# Mutating a minibinder against a Bacillales haloacid dehalogenase

The target, a haloacid dehalogenase from Bacillales: MVKAVFFDLFETLITERENGRTIEFGTPDSVSPGPSLGISEELFEREWVARRPGRLNGYFEDYFMVLKDICHTLNIDVDDATLHSLNEKRVSTKLLLYRQIEPNILKLLEELKRRGIKIGLISNCSSEEIHGLFDSALVSFIDELVLSCQVKCSKPHKEIYMLACDKLKVEPSETIFIGDGGANELVGATNAGIKAYRATWFMNRGTKADEFQQIADPMHVLELI

The starting minibinder, of 63 residues: MEEYERIAELLPPIGREDLREAIRDDLESEIADDPEITPDMTVHAVSYRLLFKVIKRKRAAAA

Here is the predicted structure of the unmutated complex.
């Protein structure tokens, strides 16, 4: 008997995509800080990617701290006001993801709560990406938040799934995991003893070999419990 | 304290007020009494935990 459902956040409960495209600020390039730091976007991207583990495990407190570290590494001399402005822009962009939650997602969460099913969120995220959650229509449905930057562990590592089960006081065999499949999260859930399903309603990561059952409509999750 | 207020300023209006409520209610005691808050957590991580606890408390009171 399923007692809890775990959801991924990005491309599962919220989306950065519109009409099949990834969107930030209404243009793909408006959030890149390379030019503001006096470096190419390619060099910024290299330094940004290199810091992904620290962004996800909370080593860097926020985007401002990541920018400071990049500037220190590259001997870039920009004032803190510039870095704070860049951080505020990224926060503002990420807030937009929470403003309109798709109705079928809200209907799913409402029905899960009505049936007494616990709802857990397991997200690989940096701190600045989560601010909007707390005013969103989602937050009142969530029984436990497990954020990689808070718990210092990320999907697909077994430990983050086991922690989520512990916080909800459920066994892995009493749960399912729903996500679009980023970060190999479905394999990670399976390795933790959690049945995993691929959400395709925002992003289809598109393999013809369906190792995981695909769920194309949020309301179809109710057929799994 | 000043760092928590800086984070509150980044939050949308409801979360901002909820975090400010949490930090007004004896922040040091809240941190000391919560075994899931550890010295190595960032201010953001502590803030989100405090904020979520306020939200859950308000949800329980409304039920």
């Amino acid at each position: 008997m399923v007692k809890a459902v775990f959801f991924d956040l990005f491309e599962t409960l919220i989306t950065e995509r519109e009409n099949g495209r990834t969107i930030e600020f209404g243009t793909p390039d408006s959030v890149s800080p390379g030019p503001s730091l006096g470096i190419s976007e390619e060099l910024f991207e290299r330094e940004w990617v290199a810091r992904r583990p620290g962004r996800l495990n909370g080593y860097f407190e926020d985007y401002f701290m990541v920018l400071k570290d990049i500037c220190h590494t590259l001997n870039i001399d920009v004032d803190d006001a510039t870095l704070h402005s860049l951080n505020e822009k990224r926060v503002s962009t990420k807030l937009l993801l929470y403003r309109q939650i798709e109705p079928n997602i809200l209907k799913l969460l409402e029905e899960l709560k009505r049936r007494g099913i616990k709802i857990g969120l397991i997200s690989n995220c940096s701190s600045e990406e989560i601010h909007g959650l707390f005013d969103s229509a989602l937050v009142s449905f969530i029984d436990e938040l497990v954020l990689s930057c808070q718990v210092k562990c990320s999907k697909p590592h077994k430990e983050i799934y086991m922690l989520a089960c512990d916080k909800l006081k459920v066994e892995p065999s009493e749960t399912i995991f729903i996500g679009d499949g980023g970060a190999n999260e479905l394999v990670g859930a399976t390795n933790a003893g959690i049945k995993a399903y691929r959400a395709t309603w925002f992003m289809n990561r598109g393999t013809k070999a369906d190792e995981f059952q695909q769920i194309a409509d949020p309301m179809h999750v109710l057929e799994l419990i | 304290m000043e760092e928590y207020e800086r984070i509150a300023e980044l939050l949308p209006p409801i979360g901002r007020e909820d975090l400010r409520e949490a930090i007004r209610d004896d922040l040091e005691s809240e941190i000391a009494d919560d075994p899931e808050i550890t010295p190595d957590m960032t201010v953001h991580a502590v803030s989100y935990r405090l904020l979520f606890k306020v939200i859950k408390r308000k949800r329980a009171a409304a039920a």

The site runs from the target's acidic E61 and D62, across S127, I130, H131, F134, D135 and V139, to D143 and E144. The binder lays helix 4 along this surface, while the end of helix 1, the following loop and the start of helix 2 meet target V91, H131 and D135. All structures, and all judgments of whether binding rises, falls or holds, are computed rather than measured.

## P12G and Y48F

The binder's loop residue P12 rests against target L95 and D135. Its Y48, in helix 4, lies among target S127, I130, H131, F134 and Q150, hydrogen bonding to H131 and the S127 backbone. Relative to the starting design, this candidate is predicted to bind better, and both mutations are kept. G12 gains a backbone hydrogen bond to target D135, while F48 retains the packing without the hydroxyl's bonds. A more flexible loop, a less polar ring or both may be responsible.

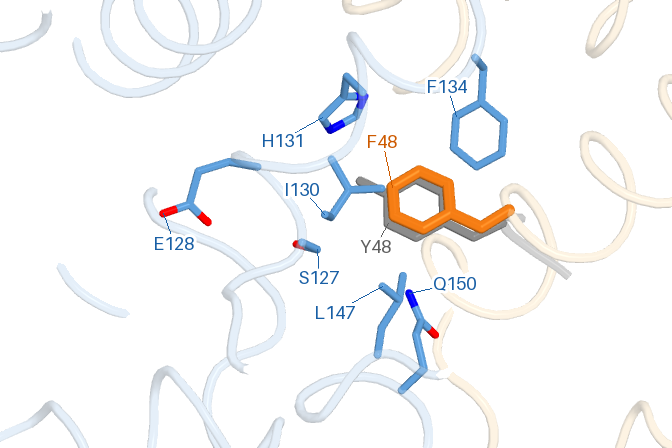
Y48F (old side chain gray, new orange) among target S127, I130, H131, F134 and Q150 (blue). In every panel, a dashed line is a polar contact in that particular model; the description keeps to bonds found in a majority of the models.

## I14T and H44E

In helix 2, I14 makes a backbone hydrogen bond to target D135. In helix 4, H44 bonds to target E61 and touches D62 and S127. Predicted binding is far worse than that of the best design so far. No reliable pose emerges, plausibly because the target's acidic loop repels glutamate.

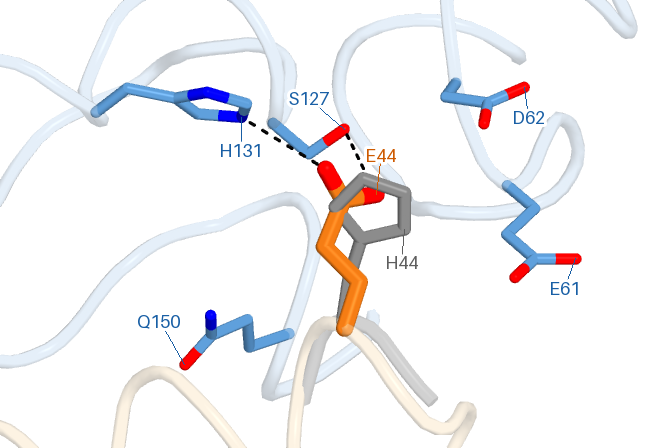
H44E beside target E61, D62 and S127.

## P13H, T42H, F48S and I55T

P13 grazes target D135, T42 touches target E61, F48 occupies the central patch around target I130, and I55 covers target F134 and V139. Under these mutations, computed affinity falls sharply. The binder cannot be placed with confidence, probably because serine and threonine strip nonpolar surface from helix 4.

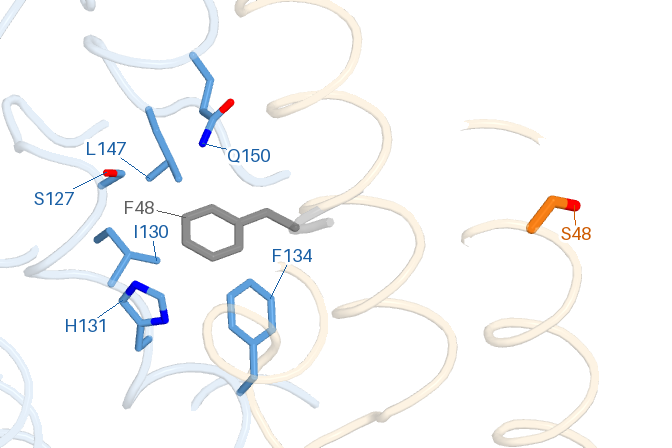
F48S, overlaid on the earlier pose, near target I130, H131 and F134.

## L11F, A22L, D26G and V46I

Loop residue L11 leans on target H131, whereas binder A22, D26 and V46 make no lasting contact. Relative to the best design so far, the candidate is expected to bind better, and all four mutations carry forward. F11 now also reaches target F134. The larger ring is the likeliest cause, though it is not tested alone.

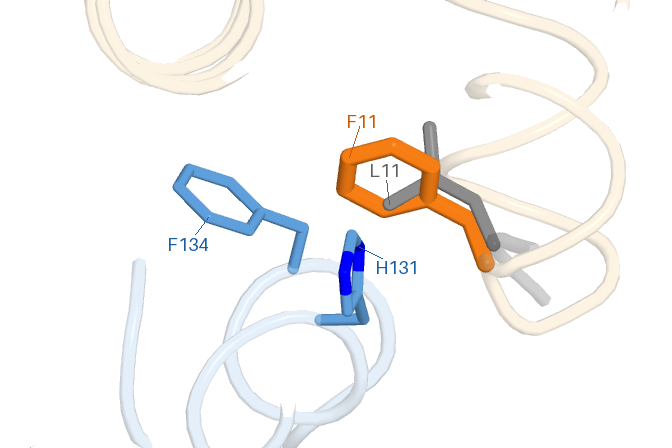
L11F against target H131 and F134.

## I14W, H44F, A45V and F48Y

I14 meets target D135, H44 bonds to target E61, A45 brushes target Q150, and F48 fills the central patch. Modelled binding is much weaker than that of the best design so far, with no dependable pose. Phenylalanine cannot replace the histidine's hydrogen bond, and the added bulk may crowd the interface.

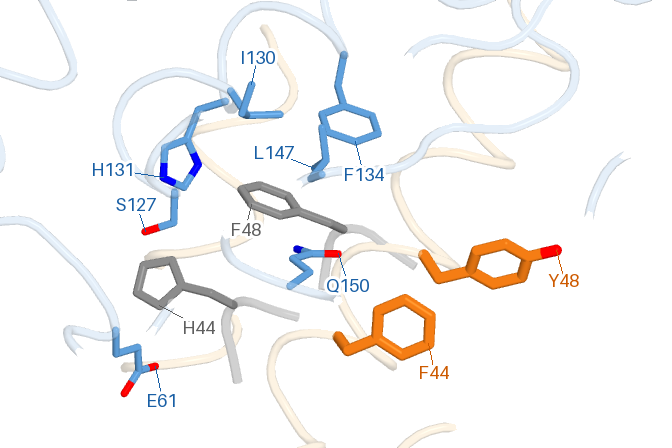
F48Y and H44F, overlaid on the earlier pose, near target E61, S127 and H131.

## L10F, P13I, F48V and L51M

L10, in helix 1, contacts target V91 and H131, P13 skims target D135, and both F48 and L51 press on target F134. Predicted affinity drops steeply, and the binder's placement becomes uncertain. Valine may be too short to stand in for the ring, although the other mutations could contribute.

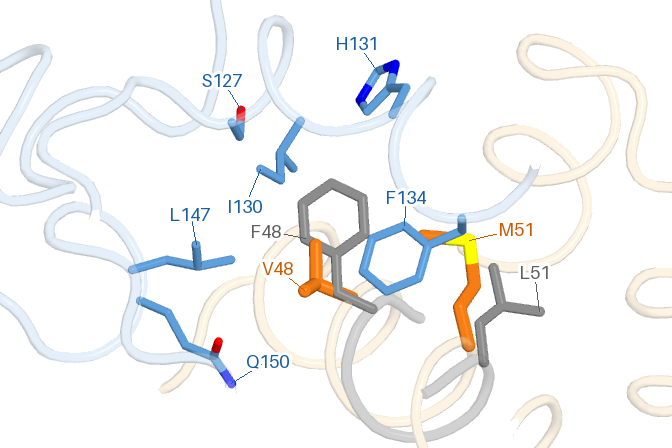
F48V and L51M near target I130, H131 and F134.

## I14E, G15A and H44Q

I14 and G15 make backbone hydrogen bonds to target D135, while H44 sits against target E61, D62 and S127. Relative to the best design so far, this candidate is predicted to bind better, and it takes over. Q44 hydrogen bonds to target S127, H131 and E61, including the E61 backbone. T42 gains a bond to target E61, and A15 touches target F134. Together these gains may outweigh placing E14 near the similarly charged target D135.

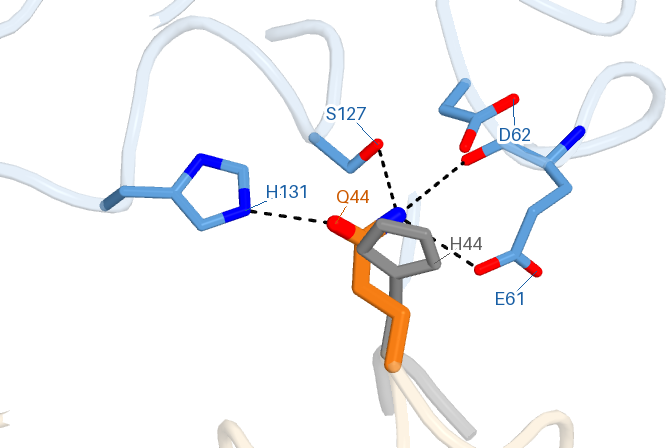
H44Q among target E61, D62, S127 and H131.

## L10I and A15R

L10 lies against target V91 and H131, and A15 tucks beside target F134 and D135. Expected binding is far poorer than that of the best design so far. No convincing complex forms, perhaps because arginine cannot fit where a methyl group sits.

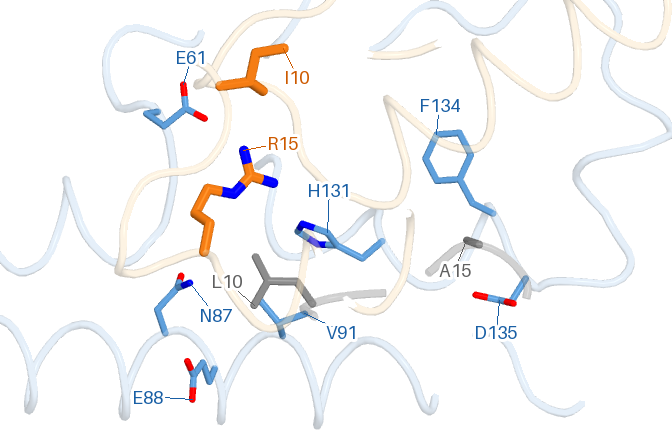
L10I and A15R, overlaid on the earlier pose, near target V91, H131, F134 and D135.

## P13H and Q44H

P13 scarcely reaches target D135, while Q44 links target E61, S127 and H131. Under this pair, computed affinity goes down. H13 remains peripheral, H44 hydrogen bonds only to target E61, and binder T42 loses its own bond there. The thinner polar network probably explains the decline.

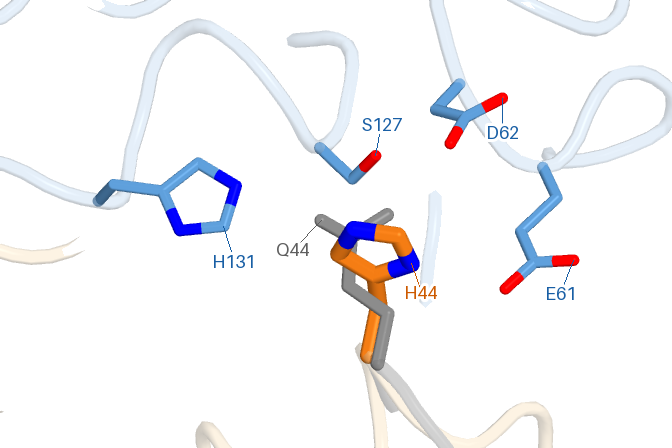
Q44H beside target E61, S127 and H131.

## L10K and F52M

L10 touches target V91 and H131, and F52, in helix 4, spans target F134, V139 and I142 through L145. Relative to the best design so far, the candidate is modelled to bind far worse and lacks a trustworthy pose. Either a charge at a nonpolar contact or the loss of a broad ring could account for this.

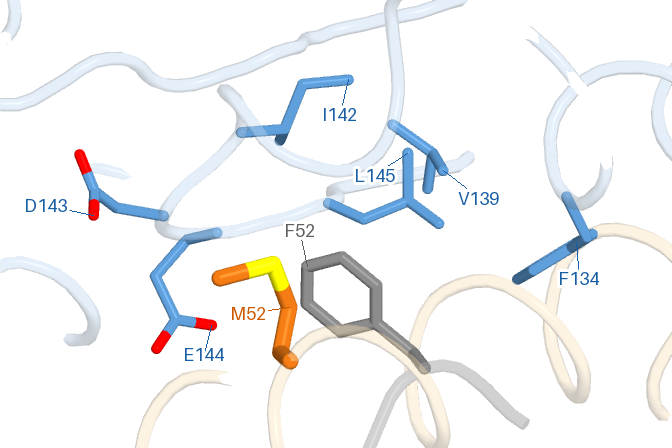
F52M, overlaid on the earlier pose, near target F134, V139 and L145.

## F11L, Q44H, A45S and F48Y

F11 and F48 both contact target H131 and F134, Q44 holds the polar network, and A45 lightly meets target E61 and Q150. Predicted binding is much worse than that of the best design so far. Y48 bonds to target S127 and H131 but leaves I130, L11 and F52 lose target F134, and H44 bonds only to target E61. The hydroxyl apparently cannot repay these losses.

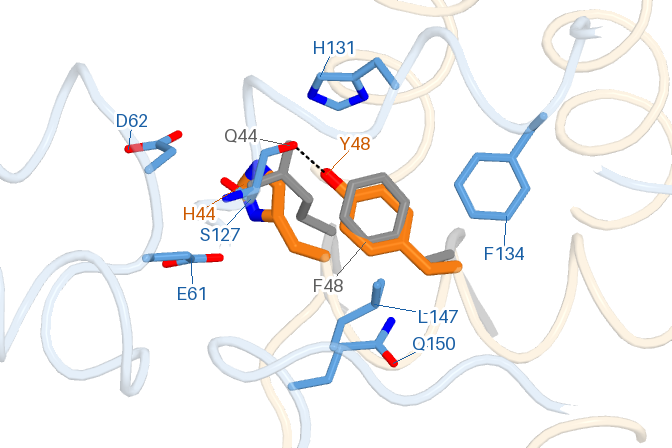
F48Y and Q44H near target E61, S127, H131 and F134.

## F11L and F48I

Both binder rings lie against target H131 and F134. With aliphatic replacements, modelled affinity decreases. L11 no longer reaches target F134, I48 misses target H131, and G12 loses its bond to target D135. Hydrophobicity alone seems insufficient without the reach of the rings.

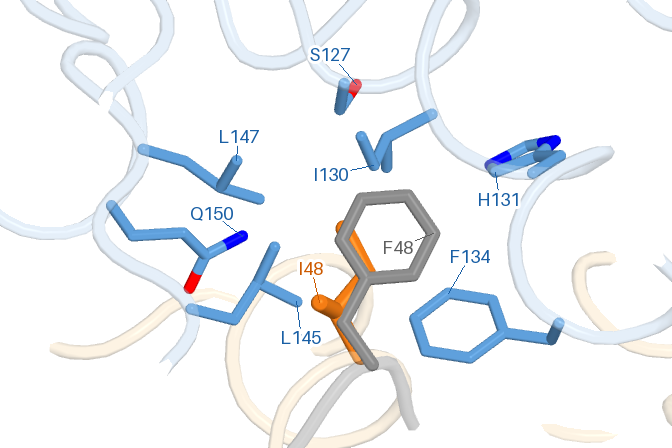
F48I among target S127, I130, H131 and F134.

## L10S, A15Y, Q44N and F52M

L10 contacts target V91, A15 and F52 flank target F134, and Q44 bonds to target E61, S127 and H131. Relative to the best design so far, this candidate is expected to bind far worse. Its pose is unresolved, so the cause is unclear, but tyrosine may be too large and asparagine too short.

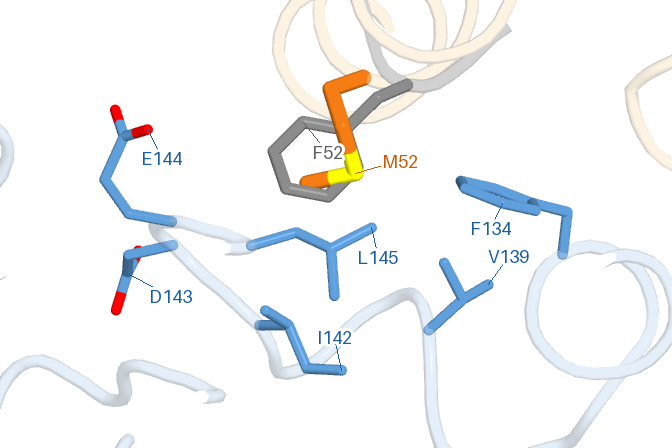
F52M near target F134, V139 and I142.

## F11A, E14T, D25N and F52W

F11 and F52 touch target F134, E14 adjoins target D135, and binder D25 has no steady partner. Computed binding is far below that of the best design so far. T14 relieves the charge conflict and adds a hydrogen bond to target D135, but A11, A15 and W52 all lack contact with target F134. That lost packing probably dominates.

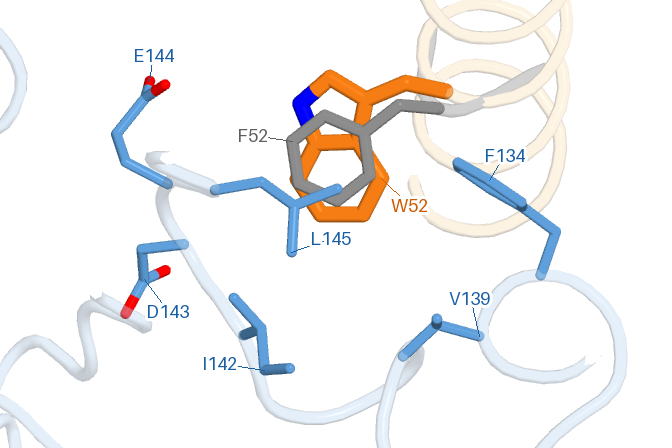
F52W near target F134, V139 and L145.

## F11R, G12K, E36Y and F48W

F11 and F48 cover target H131 and F134, G12 bonds to target D135, and loop residue E36 forms a salt bridge with target K167. Predicted affinity falls greatly, and no credible pose remains. Burying a charge, enlarging the central ring and removing the salt bridge could each contribute.

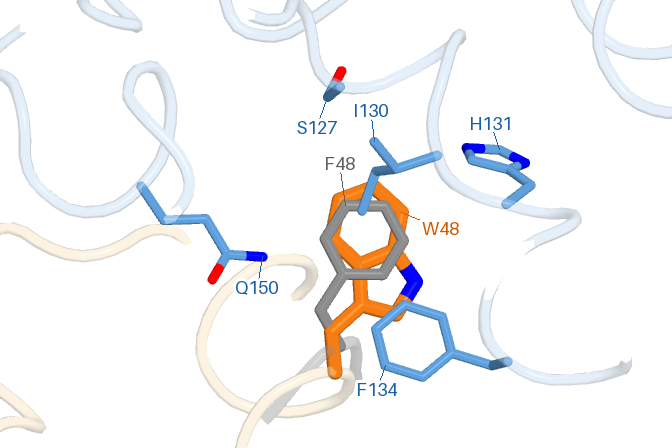
F48W among target S127, I130, H131 and F134.

## F11L and F48Y

F11 rests on target H131 and F134, beside F48 in the central patch. Relative to the best design so far, the candidate is predicted to bind much worse. L11 loses target F134. Y48 bonds to target H131, which binder Q44 no longer does, and leaves target S127 and Q150. Since F11L costs less when paired with F48I, tyrosine itself seems unfavorable, perhaps because its hydroxyl disturbs the neighboring polar network.

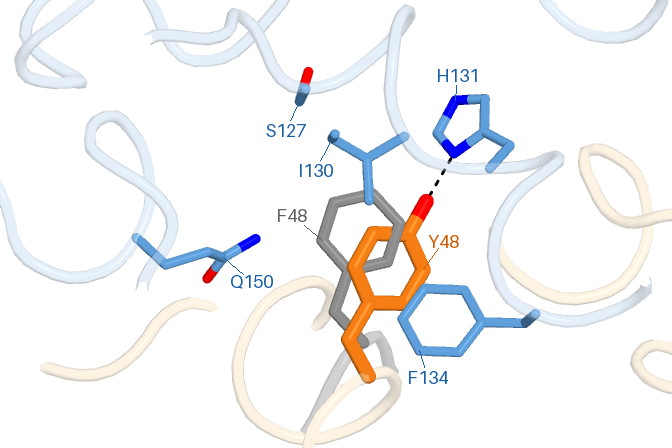
F48Y beside target S127, H131 and Q150.

## L10I, F11M, E14R and E36D

L10 and F11 share target H131, E14 neighbors target D135, and E36 pairs with target K167. Modelled binding is weaker than that of the best design so far. I10 and M11 preserve their predecessors' contacts, I10 adds target E88, and R14 removes the charge conflict. However, the shorter D36 loses the salt bridge, and binder G12 and T42 lose hydrogen bonds, which may tip the balance.

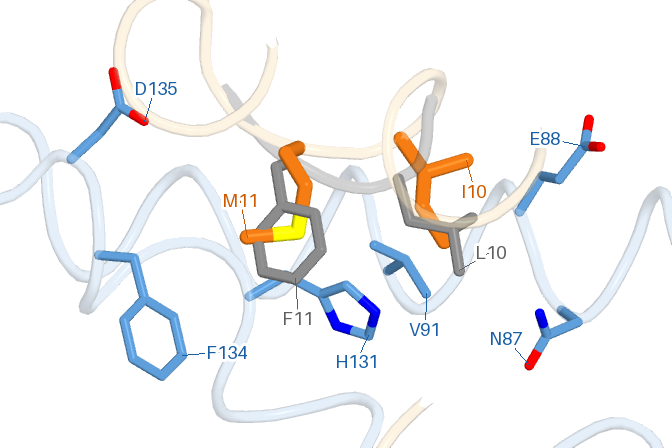
L10I and F11M near target E88, V91, H131 and F134.

## G12D, E36N and I55P

G12 bonds to target D135, E36 pairs with target K167, and I55 sits on target F134 and V139. Under these mutations, expected affinity drops sharply, leaving no well-defined pose. Proline probably distorts helix 4, and the new aspartate may repel target D135.

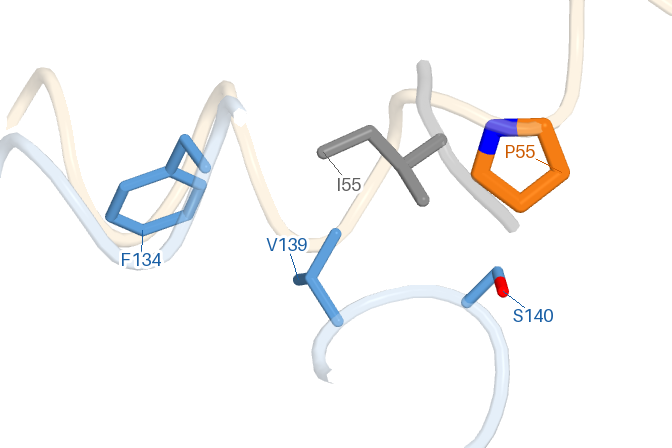
I55P, overlaid on the earlier pose, near target F134, V139 and S140.

## The design with L11F, P12G, I14E, G15A, A22L, D26G, H44Q, V46I and Y48F

The best design overall, predicted to bind far better than the start and with a confidently modelled interface, is: MEEYERIAELFGPEAREDLRELIRDGLESEIADDPEITPDMTVQAISFRLLFKVIKRKRAAAA

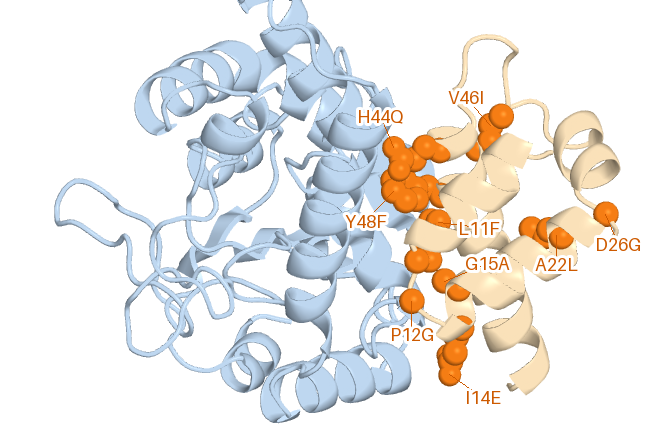
The final complex, with the target pale blue, the binder pale orange and the mutated side chains as orange spheres.

The predictions favor a nonpolar cluster around target F134: phenylalanines at binder positions 11, 48 and 52, supported by L51, I55 and a small alanine at 15, with L10 alongside on target V91. They also favor polar anchors around this cluster. Glutamine at 44 joins target E61, S127 and H131, helped by binder T42, while glycine at 12 and positions 14 and 15 make backbone hydrogen bonds to target D135. Binder E36, K56 and R59 form salt bridges with target K167, E144 and D143, respectively.

Because the mutations come in groups, each individual preference is an inference. With that caution, the predictions argue against shrinking or enlarging the phenylalanines, a hydroxyl at 48, an acid at 44, bulk at 15, charge at 10 through 12, and proline within helix 4.